A nanobody against ketosteroid isomerase

The target was ketosteroid isomerase, an enzyme that shifts a double bond within steroid substrates. The sequence used may be one domain of it.

Target sequence: MSQNVPVPTALRAFIDATNSGDSAAFVDVFTHDAVLDDWGRVFHGHDGIATWNSTDNIGVRSHFELVGLERTDDPARVVATLAVTGGGYNGTGPMTFEFRGDRIARLVIAPAK

Starting nanobody: QVQLQESGGGLVQPGGSLRLSCAASGSISRISDFGWYRQAPGKQREQVATIERGGTATYADSVKGRFTISRDNAKNTVYLQMNSLKPEDTAVYYCNALYKVGPFDGAESWGQGTQVTVSS

Predicted complex (target, then binder):
Amino acid sequence: MSQNVPVPTALRAFIDATNSGDSAAFVDVFTHDAVLDDWGRVFHGHDGIATWNSTDNIGVRSHFELVGLERTDDPARVVATLAVTGGGYNGTGPMTFEFRGDRIARLVIAPAK
Amino acid sequence: QVQLQESGGGLVQPGGSLRLSCAASGSISRISDFGWYRQAPGKQREQVATIERGGTATYADSVKGRFTISRDNAKNTVYLQMNSLKPEDTAVYYCNALYKVGPFDGAESWGQGTQVTVSS
Repeated sequence: MSQNVPVPTALRAFIDATNSGDSAAFVDVFTHDAVLDDWGRVFHGHDGIATWNSTDNIGVRSHFELVGLERTDDPARVVATLAVTGGGYNGTGPMTFEFRGDRIARLVIAPAK
Repeated sequence: QVQLQESGGGLVQPGGSLRLSCAASGSISRISDFGWYRQAPGKQREQVATIERGGTATYADSVKGRFTISRDNAKNTVYLQMNSLKPEDTAVYYCNALYKVGPFDGAESWGQGTQVTVSS
């Protein structure tokens, strides 16, 4: 399958903010009512997103490389395959992003199969 | 790491009830699912029930309507209410937890098990 799907602006910003360690920019990528669902742990709004970022993302020095990007039936939703490295966590797997405009409204991270 | 400790097993007559408890400790914020499994002598371990963080539960057909799984997220404890017990429910019951160890990787923890014996 082709990997010529354009990279959404918010997905690029999500990756760049993480890789640069810019927590303020990271949180600003999300809508104010955004939901992040990490293995069934649900984080709401910018306060919840900031918490997840500190415990699971920039706070553990995560680094992302985009490996693949697939469209879904919903044009506002994509599945990005990310290679994650960092302070104690490494793995390649899917994150599902739902966008509203140039921001992330929902992010789902689940176990790889 | 997540540690699990079961309690509540014992000897009960057919038609009786027992309530199993399993308390989790350690990296408890990363637990996504709890489960109860059982193993009778000479048989393979089988799923009895699972419950997600949001409360959605799944049951083996053999226990539907008789067993109820629940969880108390504030206490990080999972329960199995077992009603209308039958001799075929006799087994060692194990608590299980699935938890995140990486962004896409999970690990399982198992308790040491608690014996349930259904006999007259």

The site on the target combined a largely nonpolar strand surface (Leu82, Val84, Gly91 to Met95, Ile109) with loops carrying Trp39, Tyr89 and Ala112, and the charged Asp38 and Arg41 alongside. Numbering is sequential along each chain and follows no antibody scheme. All structures and outcomes here were computed, and none was confirmed by experiment. Each design was compared with the parent sequence, meaning the best one so far. Swapped residues always belong to the nanobody, and the residues they touched to the target.

1. S32N+F104M+D105F. Ser32 in CDR1 rested on the target's Trp39. In CDR3, Phe104 lay across Val84, Gly91 to Met95 and Ile109, with a backbone hydrogen bond to Ala112, while Asp105 grazed Trp39 and Asn90. The design came out behind in the prediction, with no reliable placement on the target. A flexible methionine may have been a poor substitute for a flat ring, though the other swaps could have contributed.

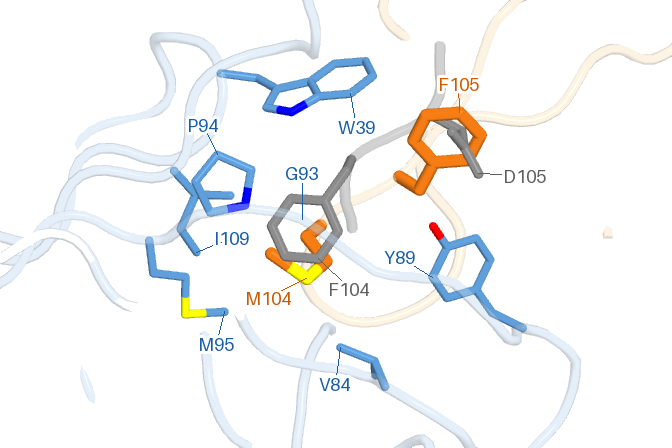
F104M and D105F near the target's Trp39, Val84 and Met95, with old side chains gray, new ones orange and target residues blue. The close-ups each come from a single predicted structure, whose polar contacts are dashed; the discussion ignores those that don't recur across predictions.

2. R30N+L98K+P103S. Arg30 formed a salt bridge with the target's Asp56 and a hydrogen bond to the Thr55 backbone, but sat near the like charge of Arg41. Leu98 brushed Trp39, and Pro103 packed against Val84 and Tyr89, its backbone bonded to Trp39. This combination came out far behind in the prediction. The binding mode became uncertain, perhaps because serine offered too little nonpolar surface or the new lysine disturbed the base of CDR3.

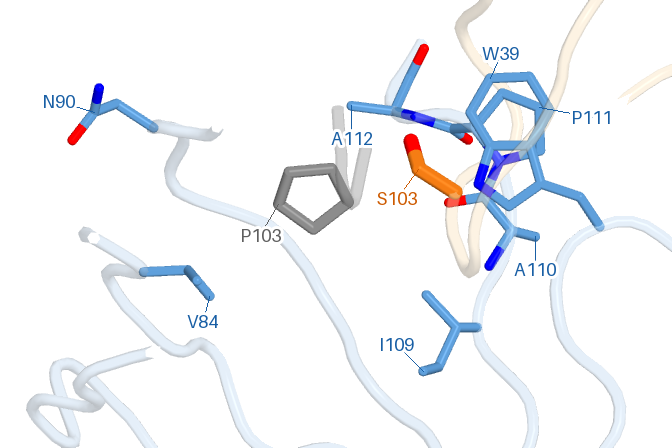
P103S, laid onto the parent's pose, with the target's Trp39, Val84 and Ile109.

3. R30N+P103M+F104W. These swaps replaced the arginine paired with the target's Asp56, the proline against Val84 and Tyr89, and the phenylalanine on the strands. The design came out ahead in the prediction and became the parent sequence. Asn30 had no stable partner, while Met103 kept the backbone bond to Trp39 and packed against Tyr89, Met95 and Ile109. Trp104 retained the phenylalanine's contacts and added a hydrogen bond to the Pro94 backbone. An indole offers both a broad face and an NH donor, which plausibly suited this surface, but no swap was tested alone.

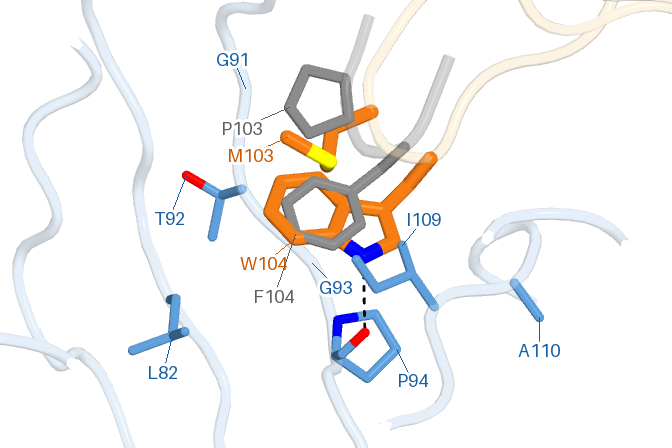
F104W and P103M with the target's Leu82, Gly91 to Pro94 and Ile109.

4. G102S+G106D. Both CDR3 glycines lightly touched the target's Trp39, and Gly102 also grazed Tyr89. The prediction put the design far behind, and no dependable complex emerged. Such faint contacts hardly explain the loss. Glycine permits backbone angles that other residues resist, so the loop may have needed that freedom at one of these positions.

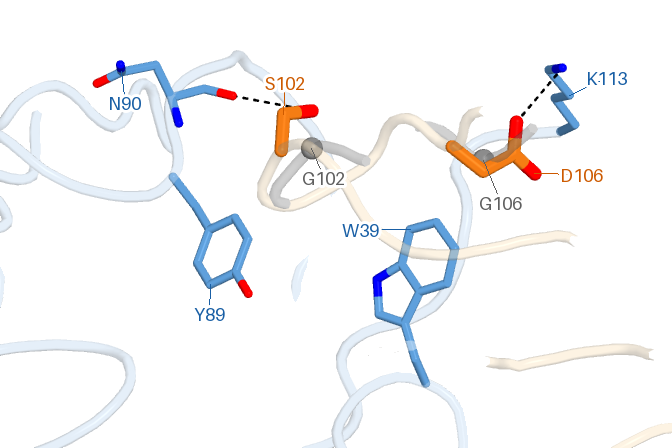
G102S and G106D near the target's Trp39, Tyr89 and Asn90.

5. M103W+W104L. Met103 packed against the target's Tyr89, Met95 and Ile109, and Trp104 covered the strands while bonding to Pro94. Shifting the tryptophan one place left the design far behind in the prediction, without a trustworthy pose. Leucine has neither the ring nor its donor, and an indole at 103 may have been too bulky.

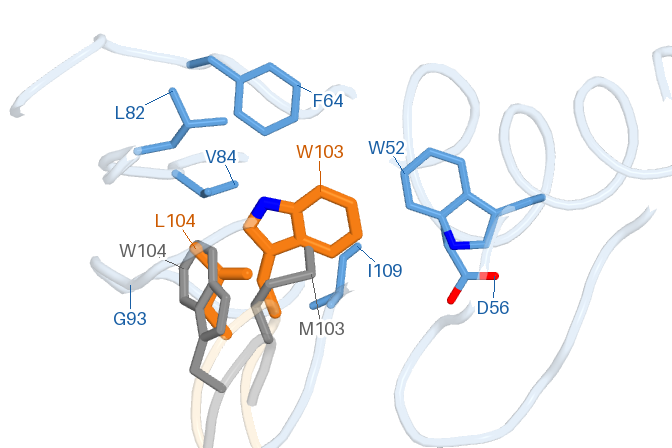
W104L and M103W among the target's Trp52, Phe64, Leu82, Val84 and Ile109.

6. S32N+R53K+Y99F. Ser32 lay on the target's Trp39, Arg53 in CDR2 lay against Gly40 and Arg41, and Tyr99 just reached Trp39. In the prediction this design came out behind. Asn32 still packed on Trp39, but Lys53 kept only Arg41, and Phe99 had no lasting contact. Flat guanidinium groups can stack despite their like charges, so lysine may have been a poorer neighbour for Arg41.

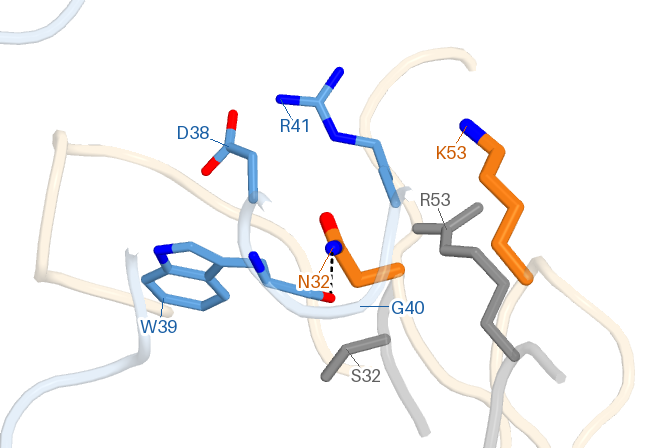
R53K and S32N beside the target's Asp38, Trp39, Gly40 and Arg41.

7. K100L+G102Q. Lys100 formed a salt bridge with the target's Asp38 and packed against Trp39 and Tyr89, close to the positive Arg41. Gly102 skimmed the same aromatic rings. The pair came out far behind in the prediction and could not be placed with confidence. Leucine could supply packing but no charge, making the lost salt bridge a likely cause.

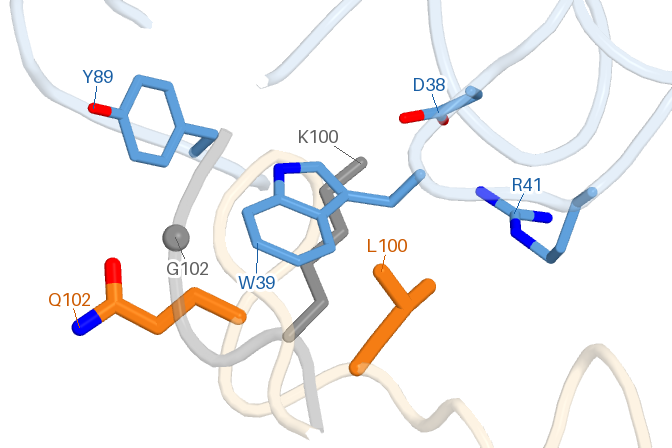
K100L and G102Q with the target's Asp38, Trp39, Arg41 and Tyr89.

8. N30S+S32P+G106V. Asn30 had no consistent partner, Ser32 rested on the target's Trp39, and Gly106 brushed that ring. The result fell far behind in the prediction, with its position on the target unresolved. Proline and branched valine both restrict the backbone, so either could have distorted its loop.

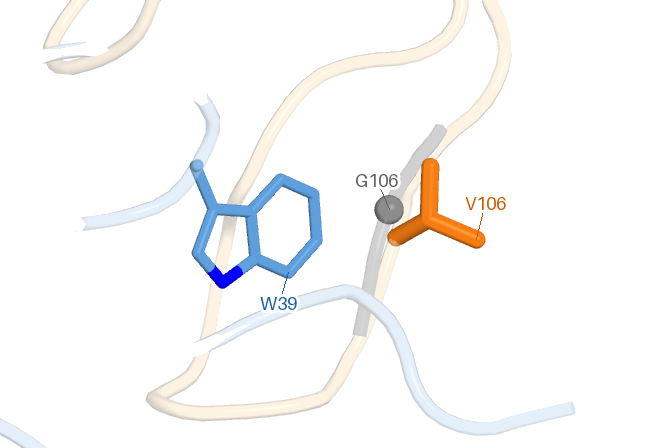
G106V next to the target's Trp39.

9. N30R+G102R. Asn30 was unengaged, and Gly102 made only glancing contact with the target's Trp39 and Tyr89. The design came out about level in the prediction, so the parent sequence stayed. Arg30 packed against and hydrogen-bonded to Tyr89, and Arg102 lay on Tyr89 and Asn90. The nanobody's Lys100 gained a salt bridge to Asp56, while Met103 reached Trp52 and bonded to the Tyr89 backbone. Repulsion between Arg30 and the target's Arg41 may have offset these additions. Evidently position 102 could accept a side chain.

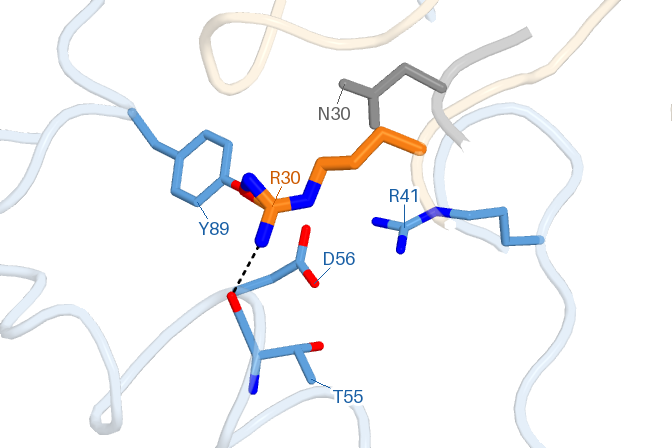
N30R with the target's Arg41, Thr55, Asp56 and Tyr89.

10. S29Q+K100T. Ser29 sat at the edge of the target's Arg41, and Lys100 paired with Asp38 while lying along Trp39 and Tyr89. This design came out far behind in the prediction and gave no credible pose. Short, uncharged threonine could replace neither the lysine's reach nor its charge, which again pointed to position 100.

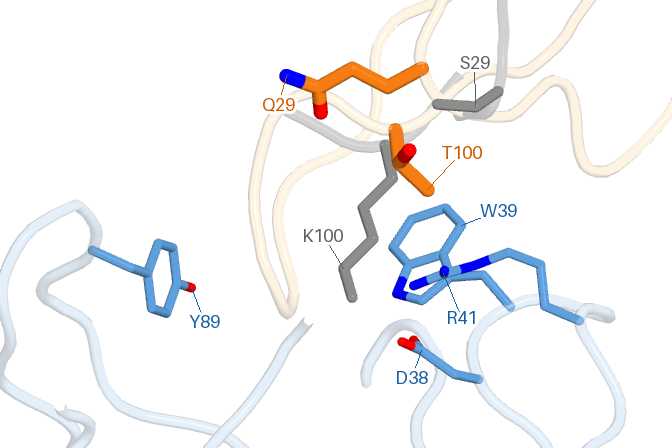
K100T and S29Q near the target's Asp38, Trp39, Arg41 and Tyr89.

11. S29A+S32N+V101S. Ser29 and Val101 only grazed the target's Arg41 and Tyr89, respectively, while Ser32 packed on Trp39. The prediction was essentially unchanged, and the swaps were not kept. Ala29 and Ser101 made the same faint contacts, and Asn32 now merely brushed Trp39. These positions seemed tolerant, suggesting that S32N was not the main problem in designs 1 and 6.

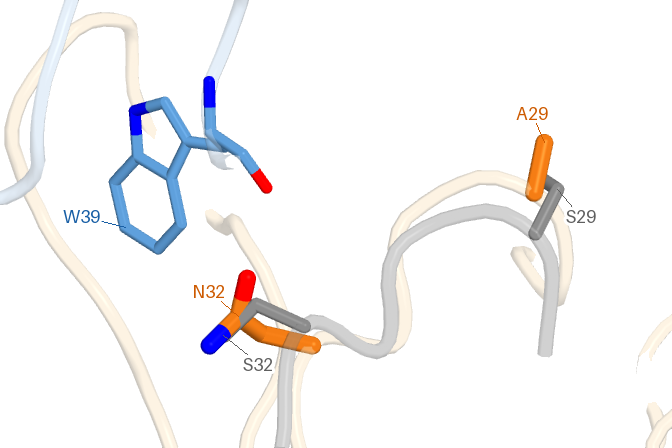
S32N and S29A with the target's Trp39.

12. K100R+W104L+D105S. Lys100 held the salt bridge to the target's Asp38, Trp104 spanned the strands, and Asp105 lightly touched Trp39. The design came out behind in the prediction. Arg100 paired with both Asp38 and Asp56, Ser105 bonded to the Asn90 backbone, and Met103 reached Trp52 and Phe64. Leu104 stayed on the strands and touched Leu82, but lost its Ile109 packing and the bonds to Pro94 and Ala112. Those losses probably outweighed the gains.

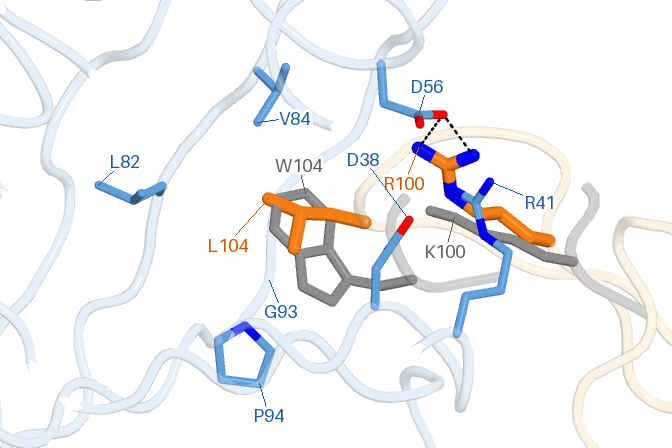
W104L and K100R with the target's Asp38, Asp56, Leu82, Val84 and Pro94.

13. N30H+W104Y+D105G. Asn30 had no steady contact, Trp104 packed on the target's strands and bonded to Pro94, and Asp105 skimmed Trp39. Together the swaps came out far behind in the prediction, leaving the pose in doubt. Tyrosine kept an aromatic ring, but its hydroxyl may have fitted poorly in nonpolar surroundings. Glycine at 105 could also have loosened the loop.

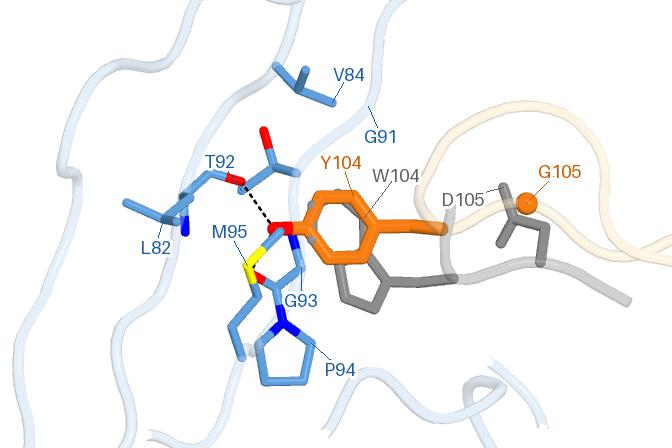
W104Y and D105G by the target's Leu82, Val84 and Gly91 to Met95.

14. Y99F+K100H. Tyr99 was marginally in contact with the target's Trp39, next to the lysine paired with Asp38. The prediction placed this design far behind, with no convincing complex. Y99F had been compatible with a pose in design 6, so the shorter, mostly neutral histidine was the likelier cause.

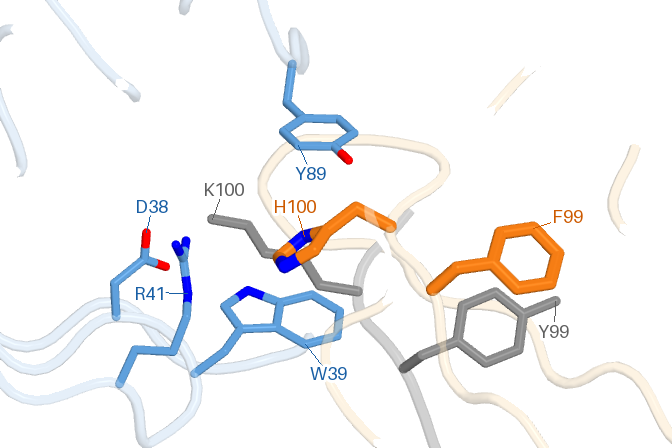
K100H and Y99F with the target's Asp38, Trp39, Arg41 and Tyr89.

15. R53N+G102N+G106R. Arg53 packed against the target's Gly40 and Arg41, and both glycines brushed Trp39. The design came out far behind in the prediction, although it retained a pose. Asn53 and Asn102 made only faint contacts, while Arg106 packed on Trp39 and Pro111, and Met103 gained a backbone bond to Asn90. Weaker packing at 53 or strain at 106 may have mattered, but the contacts did not explain so large a drop.

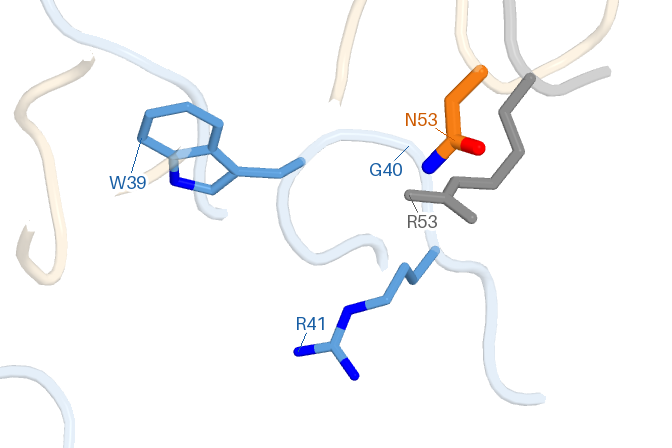
R53N beside the target's Trp39, Gly40 and Arg41.

16. R53Y+G102R+G106N. The same positions changed: the arginine against the target's Gly40 and Arg41, and the glycines near Trp39. Far behind in the prediction, this design had no well-defined placement. Because G102R had been tolerated in design 9, suspicion fell on losing Arg53, Gly106 or both.

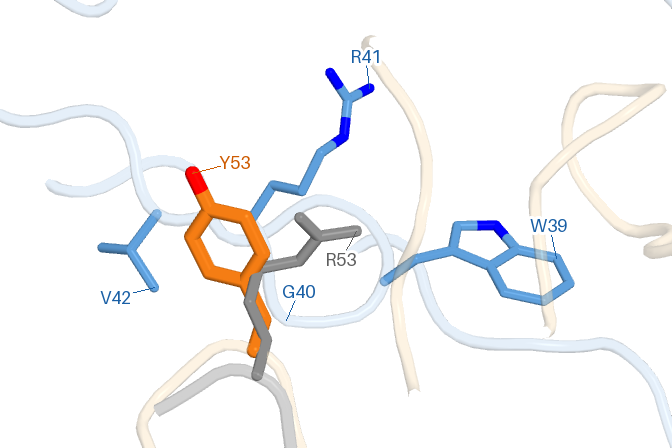
R53Y near the target's Trp39, Gly40, Arg41 and Val42.

17. N30Y+F34Y+M103P. Neither Asn30 nor Phe34 touched the target consistently, while Met103 packed against Tyr89, Met95 and Ile109. The design finished roughly even in the prediction and was not carried forward. Tyr30 lay on Arg41 and Asp56, Tyr34 stayed unengaged, and Pro103 kept the backbone bond to Trp39 while packing on Val84 and Tyr89. The nanobody's Lys100 exchanged Tyr89 packing for Asp38 packing and a salt bridge to Asp56. That proline could return at no net cost hinted that Trp104 had mattered more than Met103 in design 3.

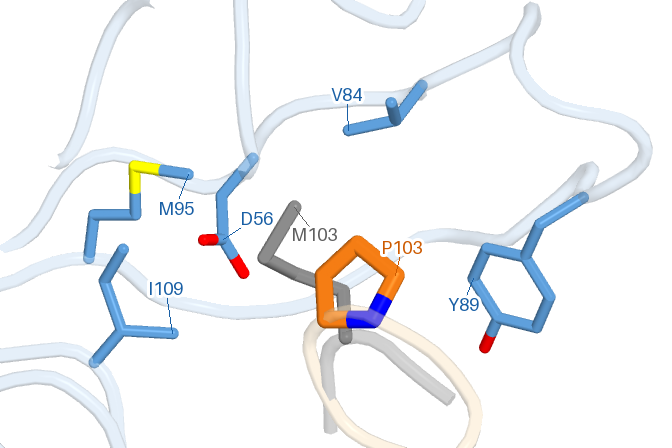
M103P with the target's Asp56, Val84, Tyr89, Met95 and Ile109.

18. G54S+A107K. Neither Gly54 in CDR2 nor Ala107 in CDR3 had a persistent contact with the target. This design came out ahead in the prediction, and both swaps were kept. Ser54 and Lys107 did not engage the target either. However, the nanobody's Asn30 now hydrogen-bonded to Tyr89, and Met103 packed against Asn90 and bonded to its backbone. The benefit was presumably indirect, perhaps through loop shape, and could not be assigned to either swap.

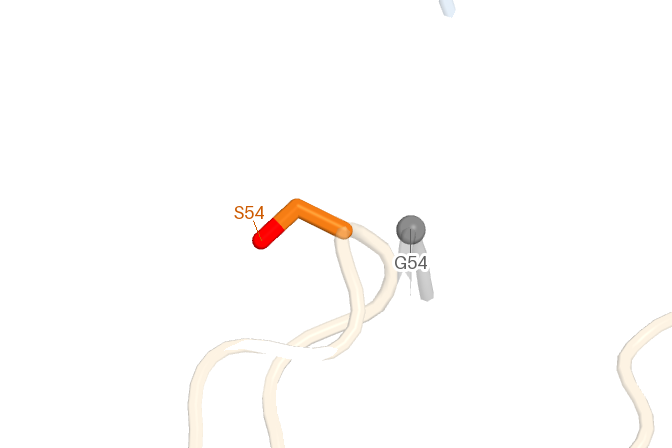
G54S, with no target residue close enough to be drawn.

The best design overall was design 18, carrying R30N+G54S+P103M+F104W+A107K. It came out far ahead of the starting nanobody in the prediction, although its modelled interface was only moderately confident.

Final sequence: QVQLQESGGGLVQPGGSLRLSCAASGSISNISDFGWYRQAPGKQREQVATIERSGTATYADSVKGRFTISRDNAKNTVYLQMNSLKPEDTAVYYCNALYKVGMWDGKESWGQGTQVTVSS

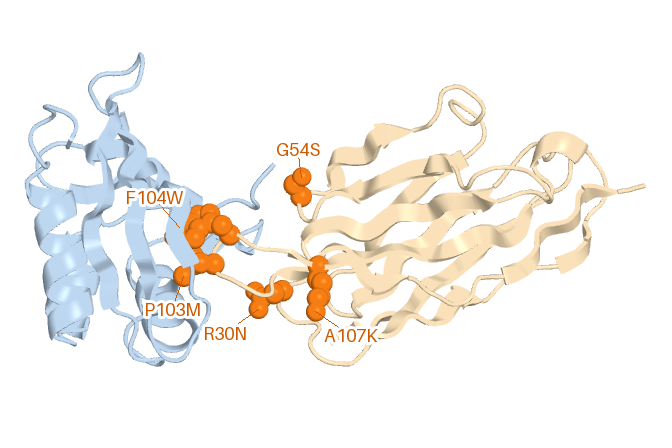
The whole final complex, with the target pale blue, the nanobody pale orange and side chains that differ from the start as orange spheres.

The predictions favored an interface carried mainly by CDR3. At nanobody position 104 they preferred tryptophan, spread across the target's Val84, Gly91 to Met95 and Ile109 and hydrogen-bonded to the Pro94 backbone. Position 103 suited a nonpolar methionine or proline, with its backbone bonded to the target's Trp39. Position 100 called for a long, positive side chain reaching the target's Asp38, with lysine the best supported. Arginine at 53, against the target's Gly40 and Arg41, and glycine at 106 also seemed worth keeping.

Nanobody positions 29, 30, 32, 101 and 102 each accepted some change, while Ser54 with Lys107 helped without direct contact. The predictions argued against uncharged residues at 100, methionine, leucine or tyrosine at 104, and any of the side chains tried at 106. Those swaps always came with others, so each warning remains an inference, but extra contacts elsewhere did not rescue the designs that gave up Trp104 or Gly106.